Researcher: What surface does the binder cover on this target, a bacterial serine hydrolase family protein?

Target sequence: MAKIKNVVIAHCYGCEPSSHWFPWLENELKHDGLKVFVPNFGQDEVPMFDKWASALEAVLQKVDPSETVLIGHSLGGALIPRVLSGWKGEKFKAAFLVAAPFTDLGWPTLRPFFKKGVVGANVVEKVGVVKIFASDNDPYVPLEHAYKYQEILGGEVVIENGKEHLWQEEYEGLLHTVRQLFAGMKI

Starting binder: SKARQRRQRQKFLDKYMKKNPDAAELYARLREEFSADPKYAGLSPDEIGDQTFLELSRRHGLNL

This is the structural model for those sequences.
Amino acid sequence: MAKIKNVVIAHCYGCEPSSHWFPWLENELKHDGLKVFVPNFGQDEVPMFDKWASALEAVLQKVDPSETVLIGHSLGGALIPRVLSGWKGEKFKAAFLVAAPFTDLGWPTLRPFFKKGVVGANVVEKVGVVKIFASDNDPYVPLEHAYKYQEILGGEVVIENGKEHLWQEEYEGLLHTVRQLFAGMKI
Amino acid sequence: SKARQRRQRQKFLDKYMKKNPDAAELYARLREEFSADPKYAGLSPDEIGDQTFLELSRRHGLNL
Repeated sequence: MAKIKNVVIAHCYGCEPSSHWFPWLENELKHDGLKVFVPNFGQDEVPMFDKWASALEAVLQKVDPSETVLIGHSLGGALIPRVLSGWKGEKFKAAFLVAAPFTDLGWPTLRPFFKKGVVGANVVEKVGVVKIFASDNDPYVPLEHAYKYQEILGGEVVIENGKEHLWQEEYEGLLHTVRQLFAGMKI
Repeated sequence: SKARQRRQRQKFLDKYMKKNPDAAELYARLREEFSADPKYAGLSPDEIGDQTFLELSRRHGLNL
């Protein structure tokens, strides 16, 4: 069983690598001996799928997929399965989607991203363990979007209570989940 | 459902605007502007609310 060595964090729309729980998680996981990559997709008002995908893919070329966990928040969570749909390399160890929208949510600025970025039926073959984190009171992303991703990717939907868009500065449940996988636990 | 999502949105907005009075003022102003703007004439009151929430989010850095 391959040991996890890498974690890649894909940030949200209008965010940066230092947003929300990203730097906290990065610090915790580096202390655990993991390499952590947090590519900066920029803060363009109209995010373009090809730009975000190219930045993520550049990082993915630097890692062994079988030893790598992909974690995405919101639009970054939507990015992962859409990039994996075109991925020609080896299967990734795991993907954790956090508050990930399945659609543009009616935001015109997000429409080009979701029009270009399509989830293919083959995406389930590109990743081993999938966990989908959602909050029961997310003001942007309907809970149904988590179940839509589950329908396509498989895996478990983890529902947090009262955590809004899951943008807290520390996310212990997510860290615990990464640590369980790192320890070789069945998750 | 759209109804459940709008309820969750409203609970968040109520809490946020209570803590941020400038956001409450901006929300009310944006809602009036969108309701009166011919560009949005085809939208229902609920759809105007959706648009107002999205624009408030942009201006207050509530990121997706």

Modeller: It covers mostly loops. Binder helix 1 lies along the target's D136 to E144 stretch, helix 3 meets target W107 and Y140, and the tail reaches in among target Y13, S74 and H165. All structures here, and every gain, loss or tie, are computational estimates rather than measurements. Each step is compared with the reference, the best design up to that point.

Researcher: The first replacement is Q5->E in helix 1. Binder Q5 hydrogen-bonds to the backbone of target D138 and P139 and rests against P142.

Modeller: It is predicted to destabilize the complex. E5 keeps the P142 contact but loses the hydrogen bonds, probably because a carboxylate cannot donate to backbone carbonyls as an amide can.

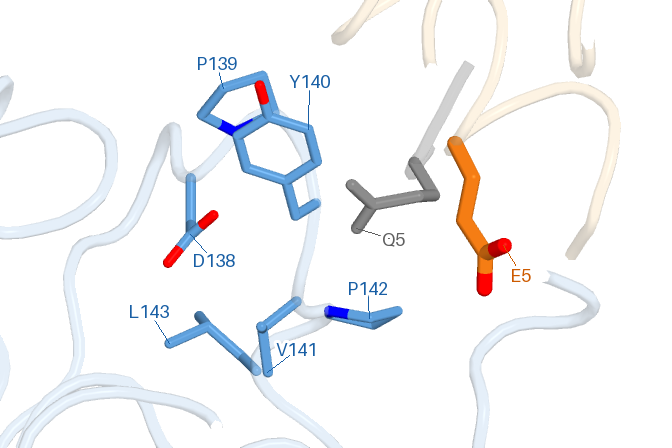
Q5->E near target D138, P139 and P142, with the old side chain gray, the new one orange and target residues blue. Here and below, any dashes link polar atoms that lie close in one sampled model; a bond that most other predictions lack is treated as absent in the text.

Researcher: What about R4->F with R58->N? R4 bonds to the backbone of target D136, and R58, in helix 3, forms a salt bridge with target E45.

Modeller: The pair is predicted to destabilize the complex. The binder has no reliable placement, so the new contacts are unknown and neither replacement can be singled out.

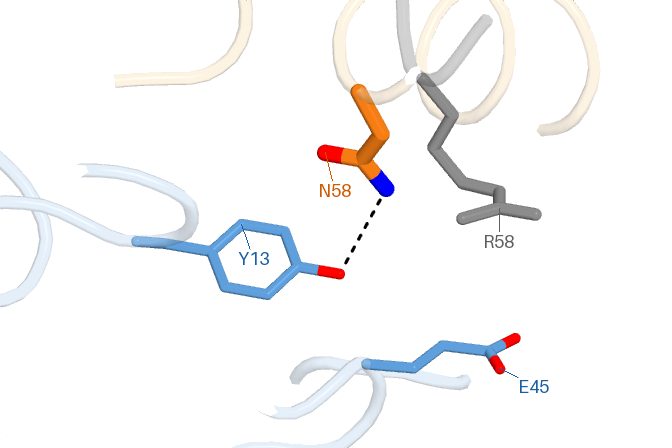
R58->N with target Y13 and E45.

Researcher: Next come Q8->N and L54->V. Q8 lies against target N137, and L54 against target W107.

Modeller: These are predicted to stabilize the complex, and both enter the reference. The contacts persist, and N8 adds a hydrogen bond to the target's D136 backbone. The shorter side chains may fit more closely, though their contributions cannot be separated.

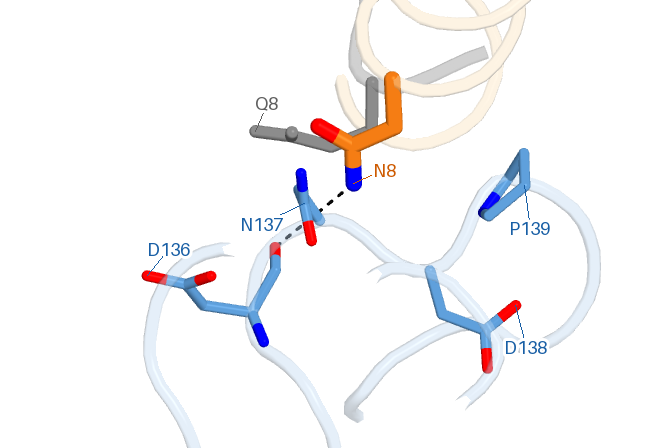
Q8->N beside target D136 and N137.

Researcher: And Q51->K with N63->F? Q51 only grazes target G106, while N63, in the tail, sits against target G14 and C15 and bonds to the G14 backbone.

Modeller: A large destabilization is predicted. K51 finds no lasting partner, F63 touches only G14, and binder L64 loses its backbone bond to target L75. A ring that cannot replace the amide's hydrogen bond may unsettle the tail, although K51 could also contribute.

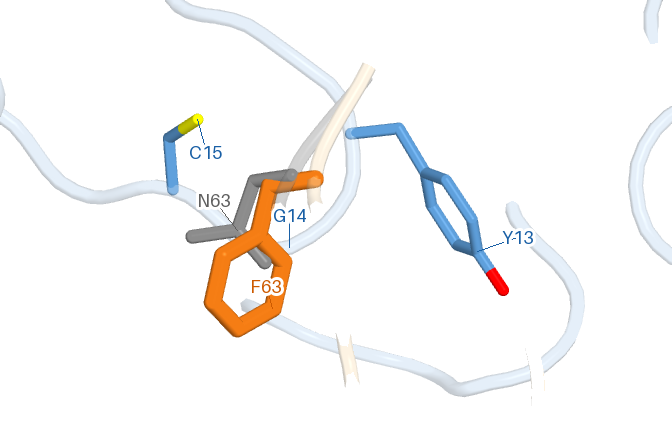
N63->F beside target Y13, G14 and C15.

Researcher: How does S1->N fare? The backbone of S1 hydrogen-bonds to target E144.

Modeller: Predicted stability is essentially unchanged, so S1 stays. N1 only brushes E144, suggesting that this bond at the chain's end matters little.

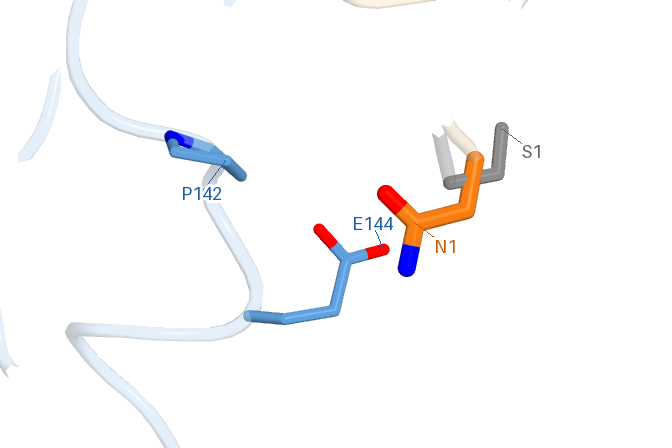
S1->N near target P142 and E144.

Researcher: Then R9->Q and F12->A, both in helix 1. R9 hardly reaches target P139, whereas F12 lies against target P139, E164 and W167.

Modeller: They are predicted to destabilize the complex greatly, and the binder's position becomes uncertain. Losing a ring that covers proline and tryptophan is the likelier cause, but R9 changes too.

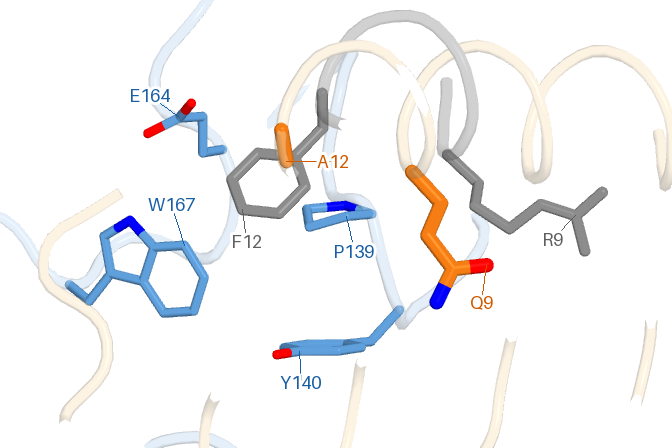
F12->A and R9->Q with target P139, Y140, E164 and W167.

Researcher: What of R4->F with F53->A? In this reference R4 just skims target L143, and F53 presses against target P139 and Y140.

Modeller: The prediction is a strongly destabilized complex. Neither new residue keeps a dependable contact, binder Q5 loses its bonds to the target backbone, and binder E55 ends up near the like-charged target E45. Removing the F53 ring plausibly lets the helices shift, though F4 may share the blame.

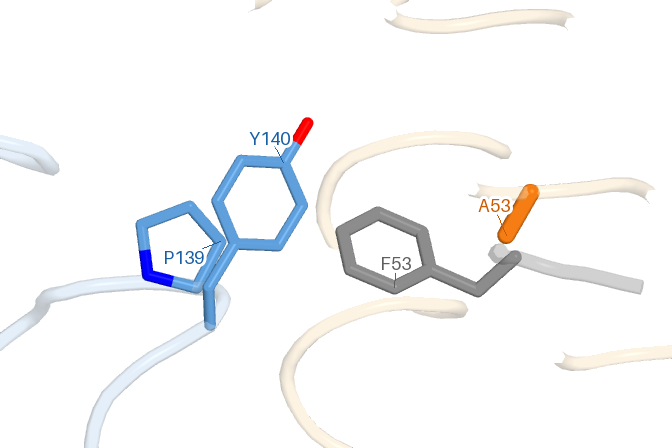
F53->A beside target P139 and Y140.

Researcher: Now R58->I and N63->Q. Besides its salt bridge with target E45, R58 now touches W107 and T109. N63 still holds target G14 and C15.

Modeller: Together they are predicted to stabilize the complex, and both are carried forward. I58 gives up the salt bridge but stays against W107 and T109. Q63 keeps the asparagine's contacts and adds a hydrogen bond to target H20. Nonpolar packing and a longer amide could each help.

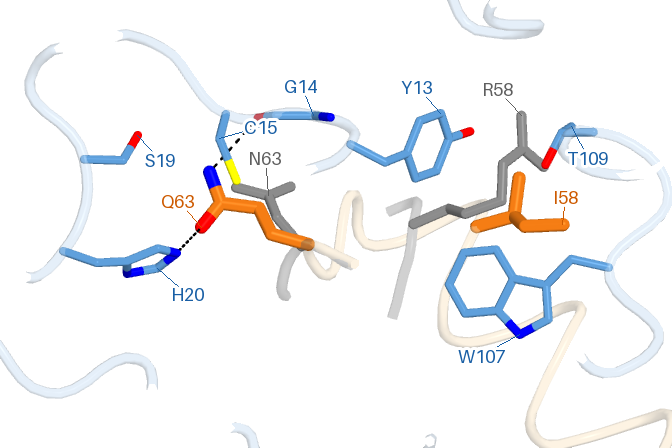
N63->Q and R58->I with target G14, C15, H20, W107 and T109.

Researcher: What happens with L62->I and Q63->F in the tail? L62 makes only glancing contact with target W107 and Y140, while Q63 bonds to G14 and H20.

Modeller: This combination is predicted to destabilize the complex. I62 settles against target Y140 and W167, but F63 merely touches G14. The lost hydrogen bonds may outweigh the added packing.

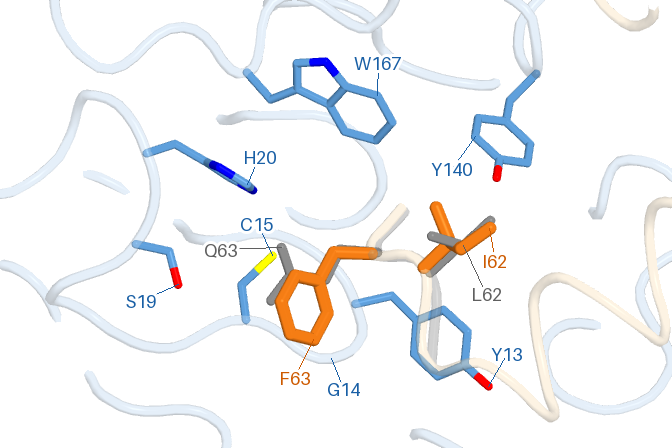
Q63->F and L62->I with target G14, H20, Y140 and W167.

Researcher: And the reversal I58->R alone? I58 rests against target W107 and T109.

Modeller: Restoring arginine is predicted to destabilize the complex, even though the E45 salt bridge returns and the other contacts remain. So isoleucine is favored in its own right, perhaps because a compact nonpolar group suits the tryptophan, while an exposed salt bridge gains little in competition with water.

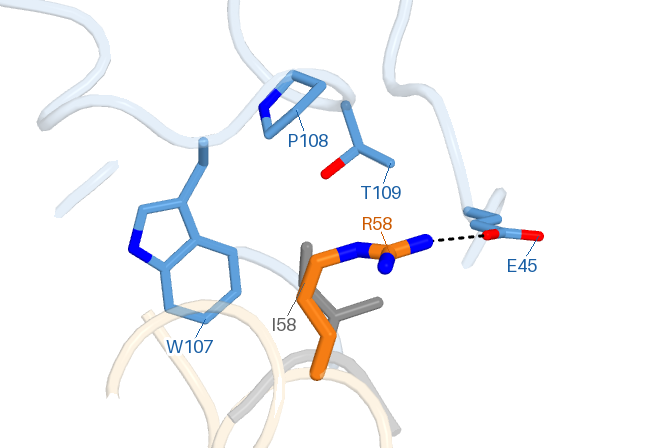
I58->R among target E45, W107 and T109.

Researcher: Next are N8->H and L62->M. N8 bonds to the target's D136 backbone and touches N137, and L62 remains loosely engaged with W107 and Y140.

Modeller: The predicted effect is neutral, and the reference stands. H8 reproduces the asparagine's contacts, and M62 leans on Y140. Both may be tolerated, or their effects may cancel.

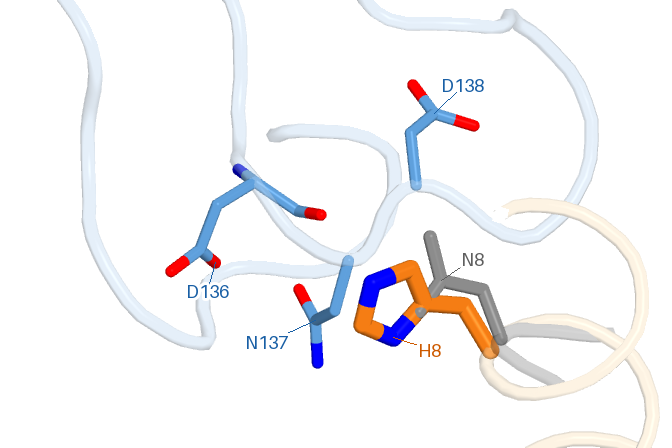
N8->H beside target D136 and N137.

Researcher: What about L62->I by itself, from the same light contact with target W107 and Y140?

Modeller: It is predicted to stabilize the complex and joins the reference. I62 meets target W167, although binder R4 loses its bond to D136. Branching near the backbone may present a better nonpolar surface to the tryptophan. This also points to F63 as the liability when the two were paired.

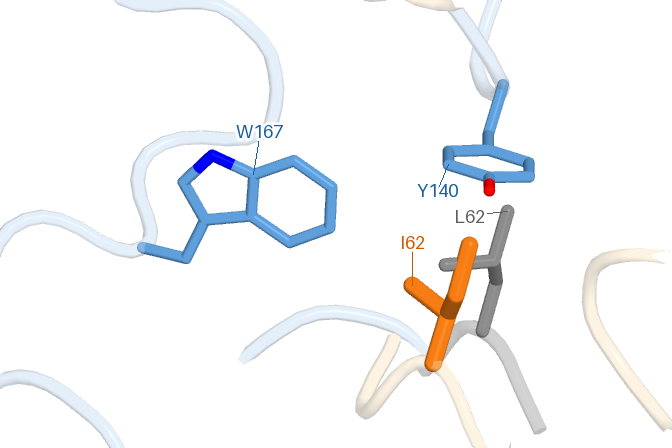
L62->I near target Y140 and W167.

Researcher: Then Q5->Y with Q63->G. Q5 bonds to the backbone of target D138 and P139. Q63 now bonds to target G14 and S19, and through its own backbone to H20.

Modeller: These are predicted to destabilize the complex severely. Y5 bonds to the backbone of P139 and Y140 and lies against them and P142, but G63 loses the glutamine's network. Glycine may leave the tail too flexible, though the bulky tyrosine could be costly despite its contacts.

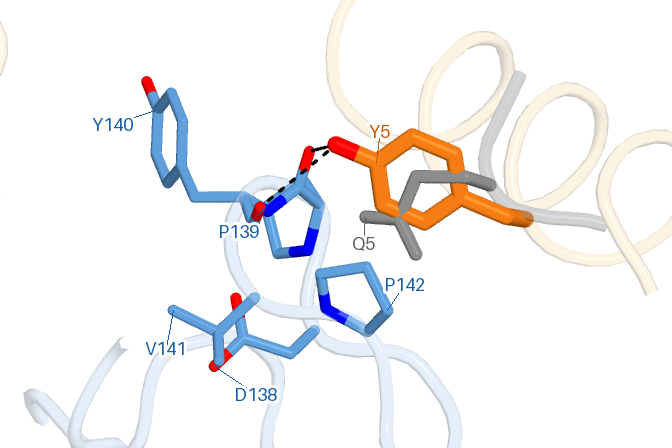
Q5->Y along target D138, P139, Y140 and P142.

Researcher: How about V54->E? V54 sits against target W107.

Modeller: That single replacement is predicted to destabilize the complex greatly. E54 still touches W107, so the likely problem is chemical: a carboxylate gives up favorable hydration to sit against an aromatic ring. Binder Q63 also loses its bond to target S19.

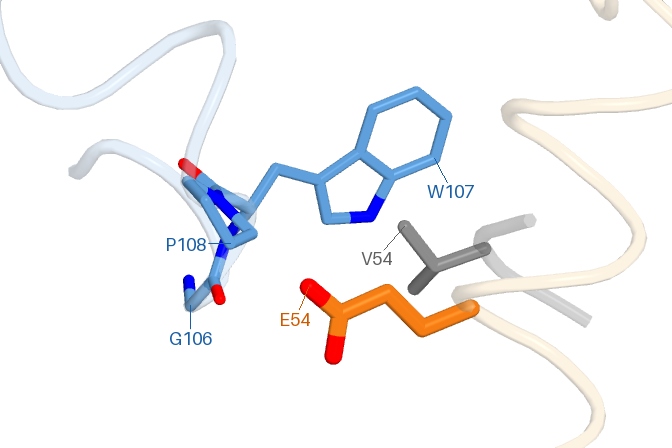
V54->E beside target G106, W107 and P108.

Researcher: And V54->Y with L64->R? V54 has its W107 contact. The terminal L64 nestles among target Y13, W107 and Y140, and its backbone bonds to Y13, S74 and H165.

Modeller: The predicted destabilization is large. Y54 touches target W107 and P108 and bonds to T109, but R64 is left with only G14, and Q63 loses its hold there. A long, charged side chain probably cannot occupy leucine's aromatic pocket, though Y54's part is unresolved.

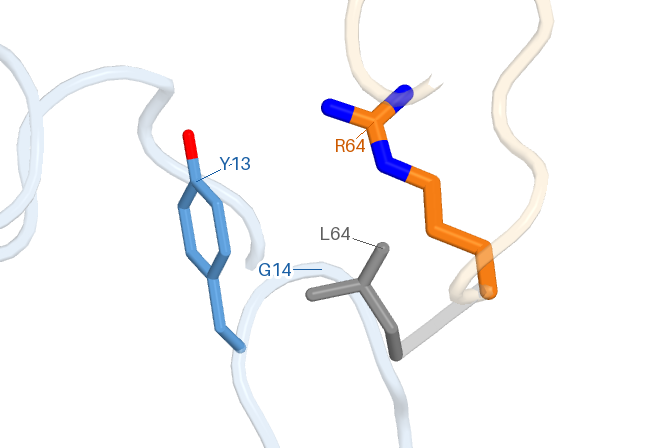
L64->R with target Y13 and G14, the old binder overlaid on the new pose.

Researcher: What of F53->Y and S57->T in helix 3? F53 covers target P139 and Y140, while S57 touches W107 and Y140 and hydrogen-bonds to the latter.

Modeller: They are predicted to destabilize the complex. Yet those contacts all survive, and Y53 adds a bond to the P139 backbone, so the contacts do not explain the result.

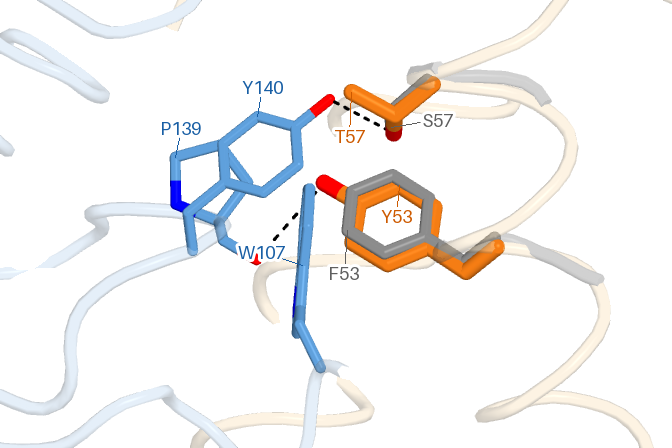
S57->T and F53->Y with target W107, P139 and Y140.

Researcher: Now S1->Y and N8->Q. Here S1 scarcely meets target E144, and N8 lies against N137.

Modeller: The complex is predicted to be destabilized. Y1 gains contact with target P142 and E144, and Q8 keeps N137, but the distant binder Q63 loses its bonds to S19 and H20. The binder may shift as a whole, and either replacement could be responsible.

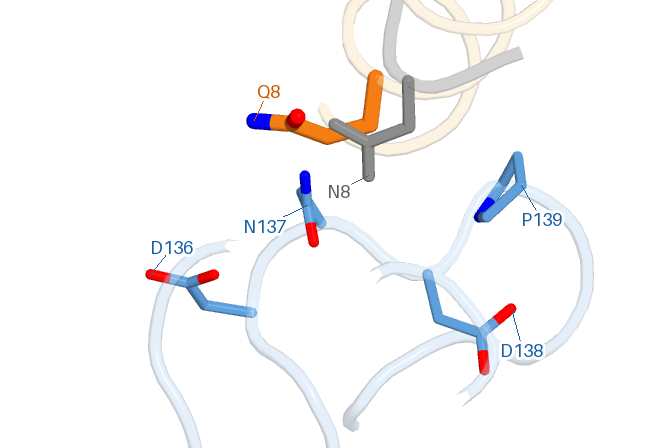
N8->Q near target D136, N137 and D138.

Researcher: And F12->L with F53->Y? Both phenylalanines lie against target P139 and Y140, and F12 also reaches W167.

Modeller: This is predicted to destabilize the complex sharply, leaving no trustworthy binding position. Y53 kept its place when paired with T57, which suggests that leucine is a poor substitute for the F12 ring, although L12 never appears alone.

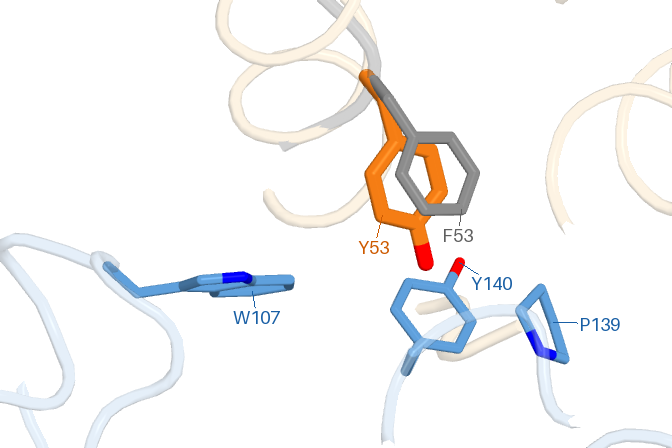
F53->Y with target W107, P139 and Y140, the variant overlaid on the earlier design's pose.

Researcher: Which design is best overall?

Modeller: The one carrying Q8->N, L54->V, R58->I, L62->I and N63->Q. It is predicted to form a far more stable complex than the starting binder, and its interface is modelled with confidence.

Final binder: SKARQRRNRQKFLDKYMKKNPDAAELYARLREEFSADPKYAGLSPDEIGDQTFVELSIRHGIQL

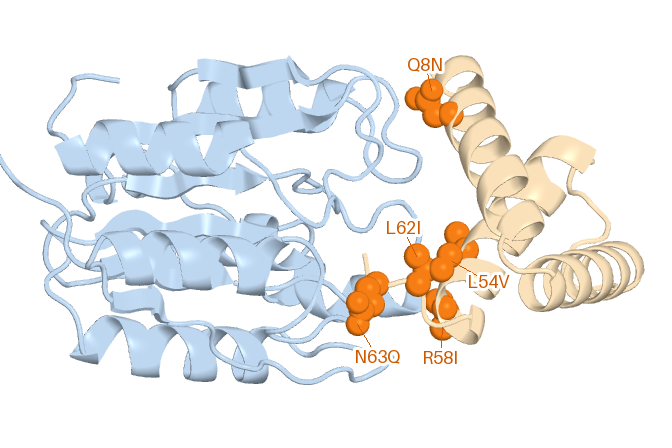
The whole final complex, with the target pale blue, the binder pale orange and side chains that differ from the start as orange spheres.

Researcher: So what does this target want from a binder?

Modeller: The predictions favor nonpolar cover for its proline and aromatic rings. Binder F12 and F53 lie over target P139 and Y140, V54 and I58 meet W107, and I62 meets W167. L64 sits among target Y13, W107 and Y140, with its backbone hydrogen-bonded in place. The evidence is most direct at positions 54, 58 and 62, while support for F12, F53 and L64 comes from paired replacements.

Around that core, the predictions favor neutral polar groups: binder Q5 for the backbone of target D138 and P139, Q63 for target G14, S19 and H20, N8 beside target N137, and S57 bonding to target Y140. Binder K15 retains a salt bridge with target E164, though no step tests it.

They disfavor glutamate at binder positions 5 and 54, arginine at 58, and phenylalanine at 63. Designs that shrink either core phenylalanine or put a charged side chain at 64 also fare poorly. An added hydrogen bond or salt bridge does not guarantee a predicted gain, so each side chain is best judged by how it suits the surface beneath it.